# Editing a nanobody against Dyadobacter FliJ

The starting design was a nanobody (VHH) lying along the helices of the flagellar protein FliJ from Dyadobacter, using its framework as well as its CDR loops. All structures and binding effects here were computed, with no experimental measurements behind them.

Target sequence: MSNIHLYRQEYIRLLWVHTQQVSSLSAKVTEQRRALKLQQKRRIQSSGMLLGLVKKAFLKFTYISKLRELNQAFELDQAKLISMQQEELRKLKSSWESKYALIGGPLFQAS

Starting nanobody: EVQLVESGGGLVQAGGSLRLSCVASGISISKYGVAWYRQPPGNERDWVATIILDFTKYADSVKGRFTVSRDNAKNTLYLQMNSLEPEDTATYYCWDHLRRIWGQGTLVTVSS

Predicted starting complex, target first:
């Protein structure tokens, strides 16, 4: 199997793993948002039918605050994931360029 | 600079078809992995399809109905969407794996 074919296989594998990681993070935050919404529904139900305007506003404010915190945590996690994925790609390219430099030929003629 | 620009979205009846385009500049689609994602109203972006060199893969919800392809001469990625369902309603995005950038999105609305 040629060096270009081996590199293409590792490249495909890595980018497919990266795709799965992005999808998994998105699915996680979607479920977390759904769970938070369900929790809010239960809080309103457990407060009974005699919700005053102040208590109603408080429950809405705390829900919005929790949702903001969740979204901010997701944005941070996404940034960390992207940074890690870019570094993994850099390392893959660097590893193969080192092998090419040792043998003195072009790294990938088809690429 | 690297840019991805999606187009081809619109309103379509259930059972219909659309073809989305993603035109890349500053990057060669033939060398890098590109994916389609979609964002239904009020939700996060869900993965739809990936093309990486010769490798293609599809989400189970679209398998058999959607086909990803590319035209290297036009540096364009396509998503052919057949047998559309109302659940396919979303903003569709191109994603560049190497640069980790999104396009602006194109809206697809599937009415019953």
């Amino acid at each position: 199997m040629s060096n270009i074919h081996l590199y293409r296989q590792e490249y495909i594998r890595l980018l497919w793993v990266h795709t799965q990681q992005v999808s998994s993070l998105s699915a996680k935050v979607t479920e977390q948002r759904r769970a938070l919404k369900l929790q809010q529904k239960r809080r309103i139900q457990s407060s009974g039918m005699l919700l005053g305007l102040v208590k109603k506003a408080f429950l809405k404010f705390t829900y919005i605050s929790k949702l903001r915190e969740l979204n901010q945590a997701f944005e941070l996690d996404q940034a960390k994931l992207i940074s890690m994925q870019q570094e993994e790609l850099r390392k893959l390219k660097s590893s193969w360029e080192s092998k090419y430099a040792l043998i003195g030929g072009p790294l990938f003629q088809a690429s | 600079e690297v840019q991805l620009v999606e187009s081809g979205g619109g309103l379509v009846q259930a059972g219909g078809s659309l073809r989305l385009s993603c035109v890349a500049s500053g990057i060669s689609i033939s060398k890098y992995g590109v994916a389609w994602y979609r964002q239904p109203p009020g939700n996060e972006r869900d993965w739809v399809a990936t093309i990486i060199l010769d490798f293609t893969k599809y989400a189970d919800s679209v398998k058999g109905r959607f086909t990803v392809s590319r035209d290297n001469a036009k540096n364009t990625l396509y998503l052919q969407m057949n047998s559309l369902e109302p659940e396919d309603t979303a903003t569709y995005y191109c994603w560049d794996h190497l640069r980790r950038i999104w396009g602006q999105g194109t809206l697809v609305t599937v009415s019953s």

Numbering is sequential along each chain and follows no antibody scheme. CDR2 covered target R8, Y11, I12, L15 and W16, with binder D54 forming a salt bridge to R8. In CDR3, H97 rested on target L15 and T19, while R100 reached target H18, I82, Q85 and Q86. Framework residues Y37, E44, R45 and W47 followed the target helix from W16 to R33.

## Round 1: L53→E/R100→F

Binder L53 lay against target R8, Y11 and I12. Binder R100 hydrogen-bonded to target H18 and Q85 and packed against I82, Q85 and Q86. Predicted affinity was lower with the edits, so the start remained the working design.

The variant had no reliable pose. Losing the arginine's hydrogen bonds may have mattered, but the edits could not be separated.

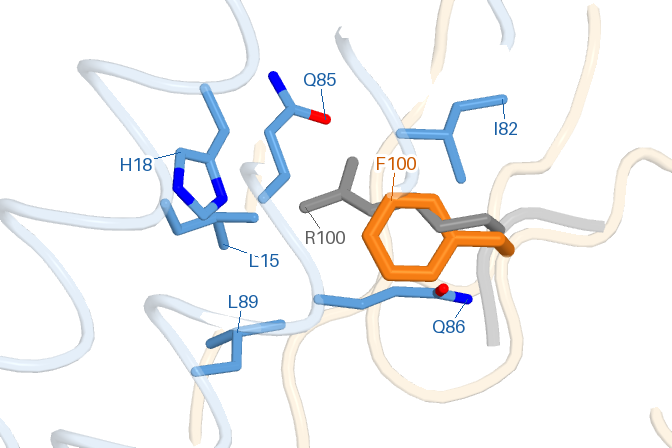
R100→F, with the old side chain in gray, the new one in orange, and target H18, I82, Q85 and Q86 among the residues in blue. Throughout, dashed lines are the polar contacts of just the one model drawn; the description keeps to bonds found in a majority of the models.

## Round 2: I52→F

In CDR2, I52 sat among target Y11, I12, L15 and W16. The modelled interface improved greatly with phenylalanine, and this became the working design.

F52 packed against target R8, Y11 and I12. Binder G33 gained a backbone hydrogen bond to target Y11, and binder Y37 bonded to the backbone of target T19, although the D54 salt bridge was among the contacts lost. The broad ring probably fitted this patch better and let the whole nanobody settle differently.

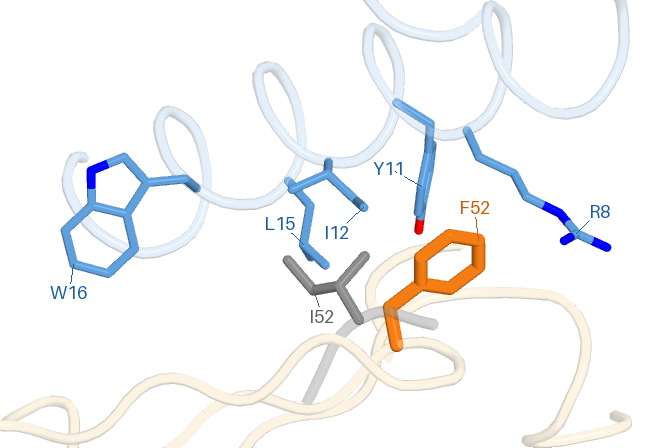
I52→F beside target R8, Y11, I12, L15 and W16.

## Round 3: G33→R/L53→V

G33 in CDR1 bonded to target Y11 through its backbone, and binder L53 now leaned on target R8. This pair gave much lower predicted affinity and was dropped.

No dependable binding mode emerged. An arginine may have crowded a spot where glycine allowed a close approach, though the valine could also have contributed.

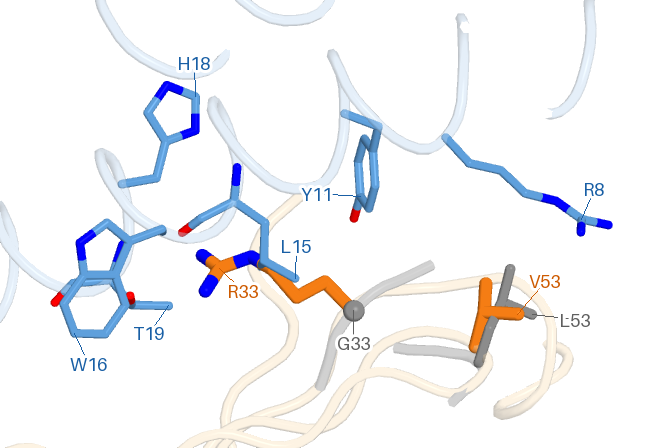
G33→R/L53→V overlaid on the earlier pose, near target R8, Y11 and L15.

## Round 4: L53→E/L98→Q

Binder L53 rested on target R8, while L98 in CDR3 only grazed target L89 and K93. Making both leucines polar left predicted affinity far lower, and the working design stood.

The nanobody could not be placed with confidence, so there were no new contacts to explain the loss or assign it to either edit.

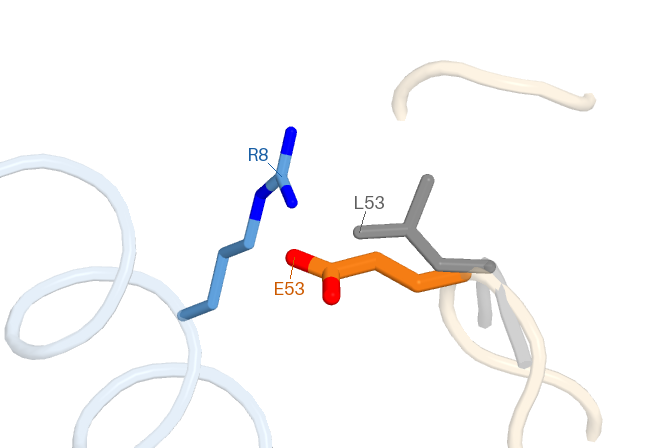
L53→E overlaid on the earlier pose, next to target R8.

## Round 5: G33→N/R100→H

Binder G33 held its backbone bond to target Y11. Binder R100 bonded to target H18 and the Q85 backbone and lay against I82 and Q85. The modelled interface deteriorated severely, and neither edit was kept.

Again the pose was uncertain. Both replacements of G33 were consistent with a need for glycine, but each came with another edit.

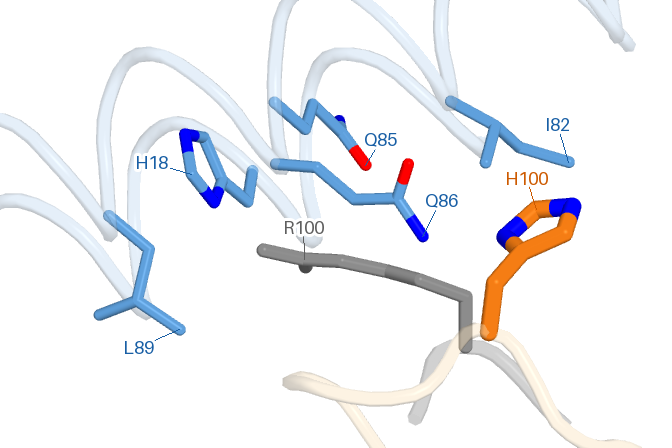
R100→H overlaid on the earlier pose, among target H18, I82, Q85, Q86 and L89.

## Round 6: Y32→F

Y32 in CDR1 packed against target Y11 and K93 and hydrogen-bonded to K93. Removing its hydroxyl lowered predicted affinity, so tyrosine stayed.

F32 merely brushed target Y11, and binder W47 lost a backbone bond to target S23 while gaining contact with T19. The hydroxyl probably helped hold the ring against the target, leaving an unanchored phenyl ring with little to offer.

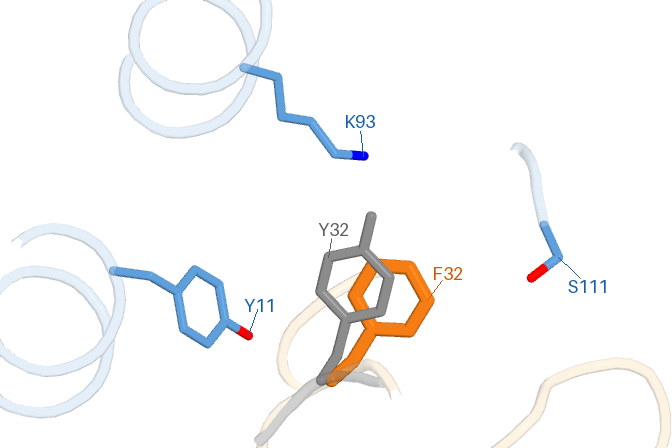
Y32→F with target Y11, K93 and S111.

## Round 7: F52→I/R100→A

Binder F52 covered target R8, Y11 and I12, and binder R100 spanned target H18, I82 and Q85. Predicted affinity came out much lower, and the pair was discarded.

The variant found no convincing pose. Undoing round 2 was a likely cause, and alanine may also have been too short to reach the arginine's partners.

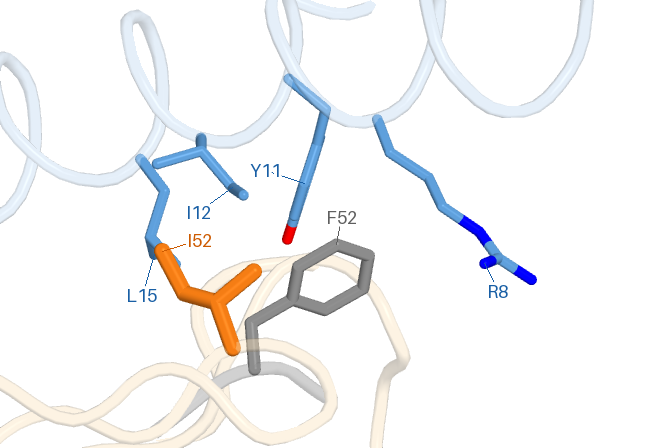
F52→I overlaid on the earlier pose, with target R8, Y11, I12 and L15.

## Round 8: F52→I/L98→Q

The same reversion of binder F52, which lay on target R8, Y11 and I12, came with an edit to binder L98, loosely near target L89 and K93. The modelled interface deteriorated sharply, leaving the working design as it was.

I52 contacted target Y11, I12 and L15, while Q98 made no lasting contact. The backbone hydrogen bonds from binder G33, R45 and W47 disappeared. This suggested that the ring supported the wider pose, although glutamine may have shared the blame.

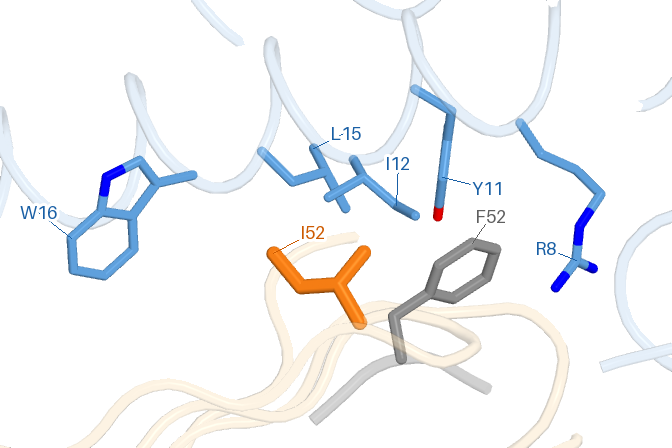
F52→I against target R8, Y11, I12, L15 and W16.

## Round 9: F52→V/L53→D

Binder F52 and L53 both touched target R8, with F52 also covering Y11 and I12. Predicted affinity was far lower with the shorter side chains, and they were not retained.

No trustworthy pose was available. Valine plausibly left the ring's space unfilled, and the effect of aspartate alone remained unknown.

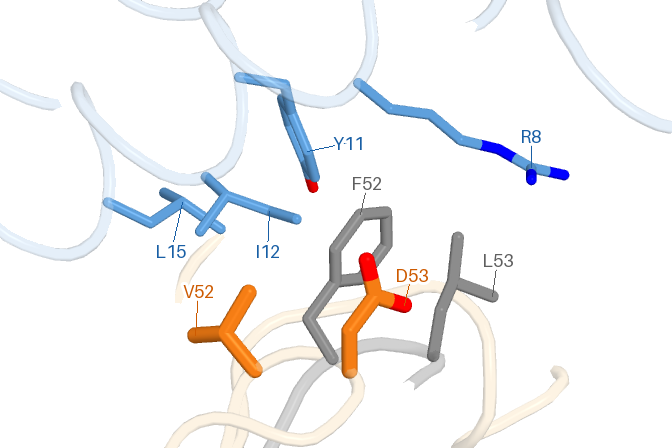
F52→V/L53→D near target R8, Y11, I12 and L15.

## Round 10: Y32→S/L53→E

Binder Y32 lay against target Y11 and bonded to K93, and binder L53 packed against target R8. Predicted affinity was higher, and both edits joined F52 in the working design.

E53 formed a salt bridge with target R8, and binder D54 regained its own. S32 only skimmed target Y11, while binder F52 picked up target P106. Acidic side chains around the arginine offered a plausible explanation. However, L53→E had also appeared in the losing pairs of rounds 1 and 4, so any benefit depended on its partner edit or could be outweighed by it.

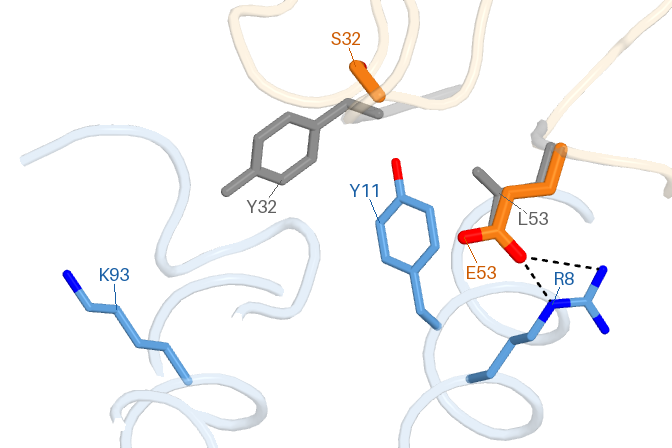
Y32→S/L53→E with target R8, Y11 and K93.

## Round 11: F52→Y

Binder F52 now touched target Y11, I12, L15 and P106. With tyrosine, predicted affinity was essentially unchanged, and the working design kept phenylalanine.

Y52 contacted the same residues. The ring apparently did the work, with the hydroxyl adding neither a useful bond nor an obvious penalty.

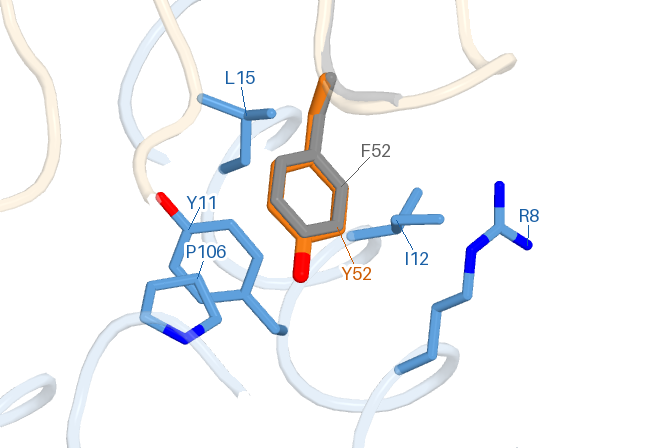
F52→Y among target R8, Y11, I12, L15 and P106.

## Round 12: V34→L/R100→L

V34 in CDR1 had no stable target contact, and binder R100 by now just rested on target Q86. The modelled interface improved, and both edits were carried forward.

L100 packed against target Q85, Q86 and L89, and binder W95 regained contact with target T19. Leucine probably suited target L89 and the glutamines' methylene groups better than an arginine that was no longer hydrogen-bonding. L34 stayed off the target, but an indirect contribution could not be excluded.

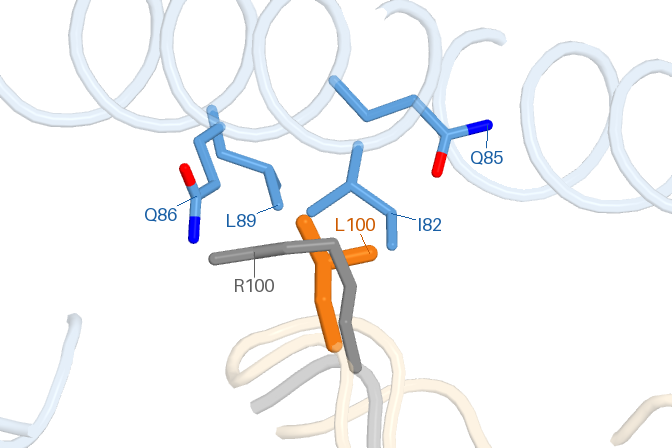
R100→L facing target I82, Q85, Q86 and L89.

## Round 13: I51→F/L100→W

I51 in CDR2 made only glancing contact with target L15, while binder L100 lay on target Q85, Q86 and L89. The larger aromatics gave lower predicted affinity and were rejected.

F51 still hardly reached the target. W100 packed against target I82 and bonded to Q85, but binder W95 came away from target H18 and T19. The bulk at position 100 may have displaced CDR3, though F51 could have disturbed the nanobody too.

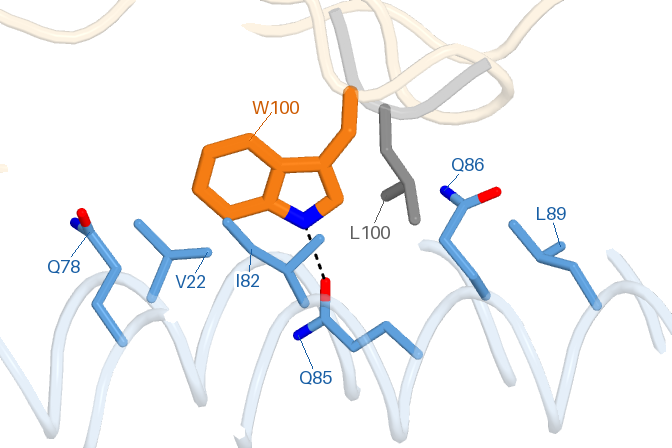
L100→W with target I82, Q85, Q86 and L89.

## Round 14: F55→S/L98→E

F55 in CDR2 covered target I12, and binder L98 had come to rest on target Y11 and F108. The modelled interface deteriorated, so both original residues stayed.

S55 scarcely reached target R8 and I12, and E98 formed a salt bridge with target K93. That charge pair apparently did not repay the hydrophobic packing given up at both positions.

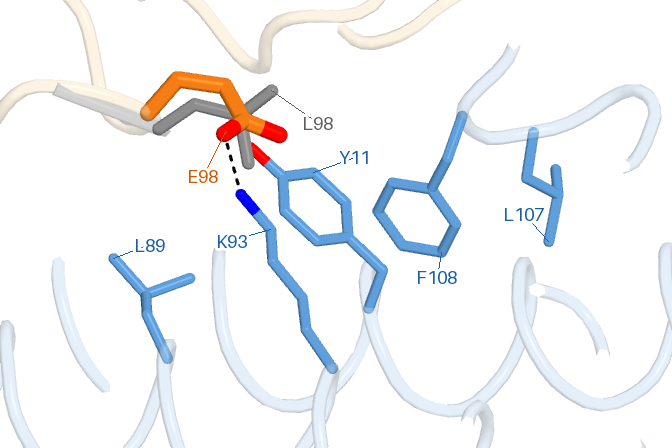
L98→E near target Y11, L89, K93 and F108.

## Round 15: F52→I/R99→N

Binder F52 sat on target Y11 and I12, while R99 in CDR3 just brushed target S111. Predicted affinity was much lower, and the working design held.

I52 touched target Y11, I12 and L15, and N99 had no persistent contact. Binder L98 gained backbone bonds to target Y11 and K93, but binder Y37 and W95 lost their hold on target T19. As with the earlier reversions, the missing ring was the likeliest cause, though it was not isolated here.

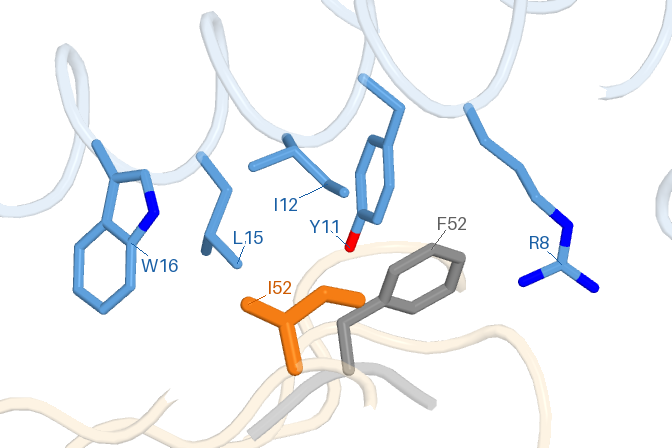
F52→I alongside target R8, Y11, I12, L15 and W16.

## Round 16: L98→E/L100→F

Binder L98 contacted target Y11 and F108, and binder L100 contacted target Q85, Q86 and L89. Replacing both made the modelled interface deteriorate greatly, and the leucines were kept.

E98 packed against and bonded to target Y11 and formed a salt bridge with K93, while F100 retained the leucine's partners. These contacts did not explain so large a loss. One clue was that binder W95 left target H18 and T19, as it had with an aromatic at position 100 in round 13.

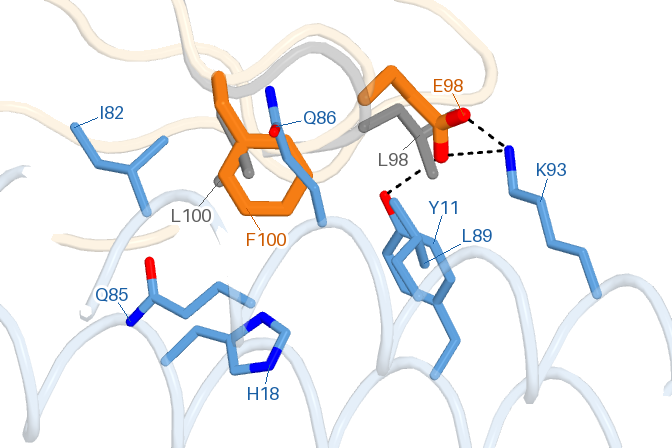
L98→E/L100→F with target Y11, H18, Q85, Q86, L89 and K93.

## Round 17: T50→W/W95→H

T50 in CDR2 touched target L15, and W95 in CDR3 lay against target H18 and T19. Predicted affinity was lower, and neither edit was adopted.

W50 spread over target L15, W16 and T19, but H95 made no steady contact. The binder also lost the Y37 bond to target T19, the D54 salt bridge to target R8 and the W102 contact with target V22. A tryptophan at position 50 seemingly could not stand in for the one at 95.

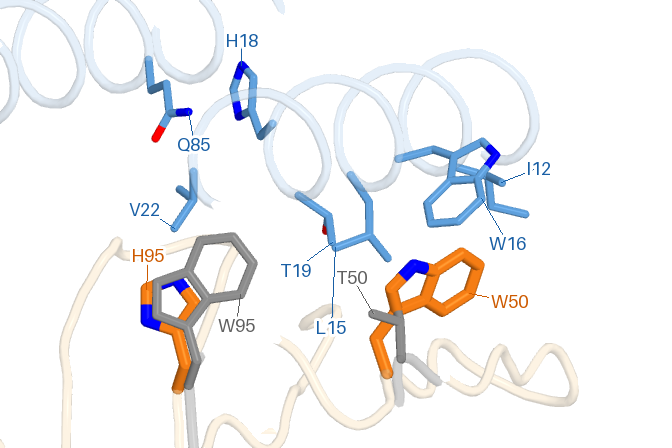
T50→W/W95→H beside target L15, W16, H18, T19 and V22.

## The resulting design: Y32→S/V34→L/I52→F/L53→E/R100→L

The best design came from round 12 and included the edits of rounds 2 and 10. Its predicted affinity was much higher than the start's, and its interface was modelled with confidence.

Final nanobody: EVQLVESGGGLVQAGGSLRLSCVASGISISKSGLAWYRQPPGNERDWVATIFEDFTKYADSVKGRFTVSRDNAKNTLYLQMNSLEPEDTATYYCWDHLRLIWGQGTLVTVSS

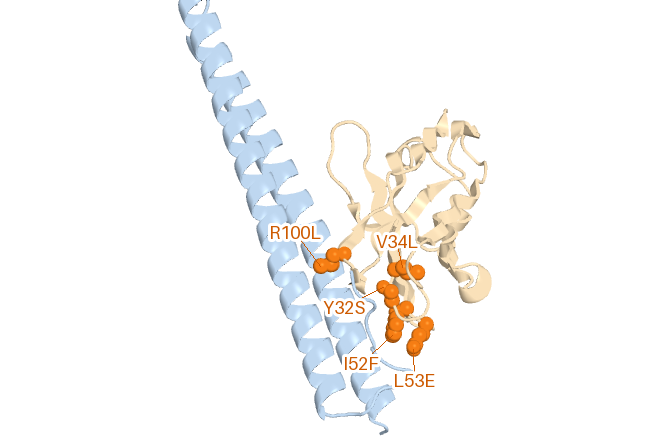
The whole final complex, with FliJ in pale blue, the nanobody in pale orange and the side chains that differ from the start as orange spheres.

## What FliJ wants from a binder

The predictions most clearly favored an aromatic ring at binder position 52, over target Y11 and I12. Phenylalanine and tyrosine served about equally. On the less direct evidence of paired edits, they also favored acidic residues at 53 and 54 facing target R8, with serine at 32, and leucine at 100 against target Q85, Q86 and L89.

The rest of the modelled interface relied on binder F55 against target I12, W95 against target H18 and T19, and L98 against target Y11 and F108, with binder H97 hydrogen-bonding to target Y11 and H18. Binder G33 and framework residues Y37, E44, R45 and W47 supplied polar anchors along the helix.

The predictions argued against smaller aliphatic residues at binder position 52 and phenylalanine at 32. More tentatively, they disfavored replacing G33 or W95, making F55 or L98 polar, and putting an aromatic at 100. New salt bridges or hydrogen bonds were no guarantee of higher predicted affinity, especially when existing hydrophobic packing was lost with them.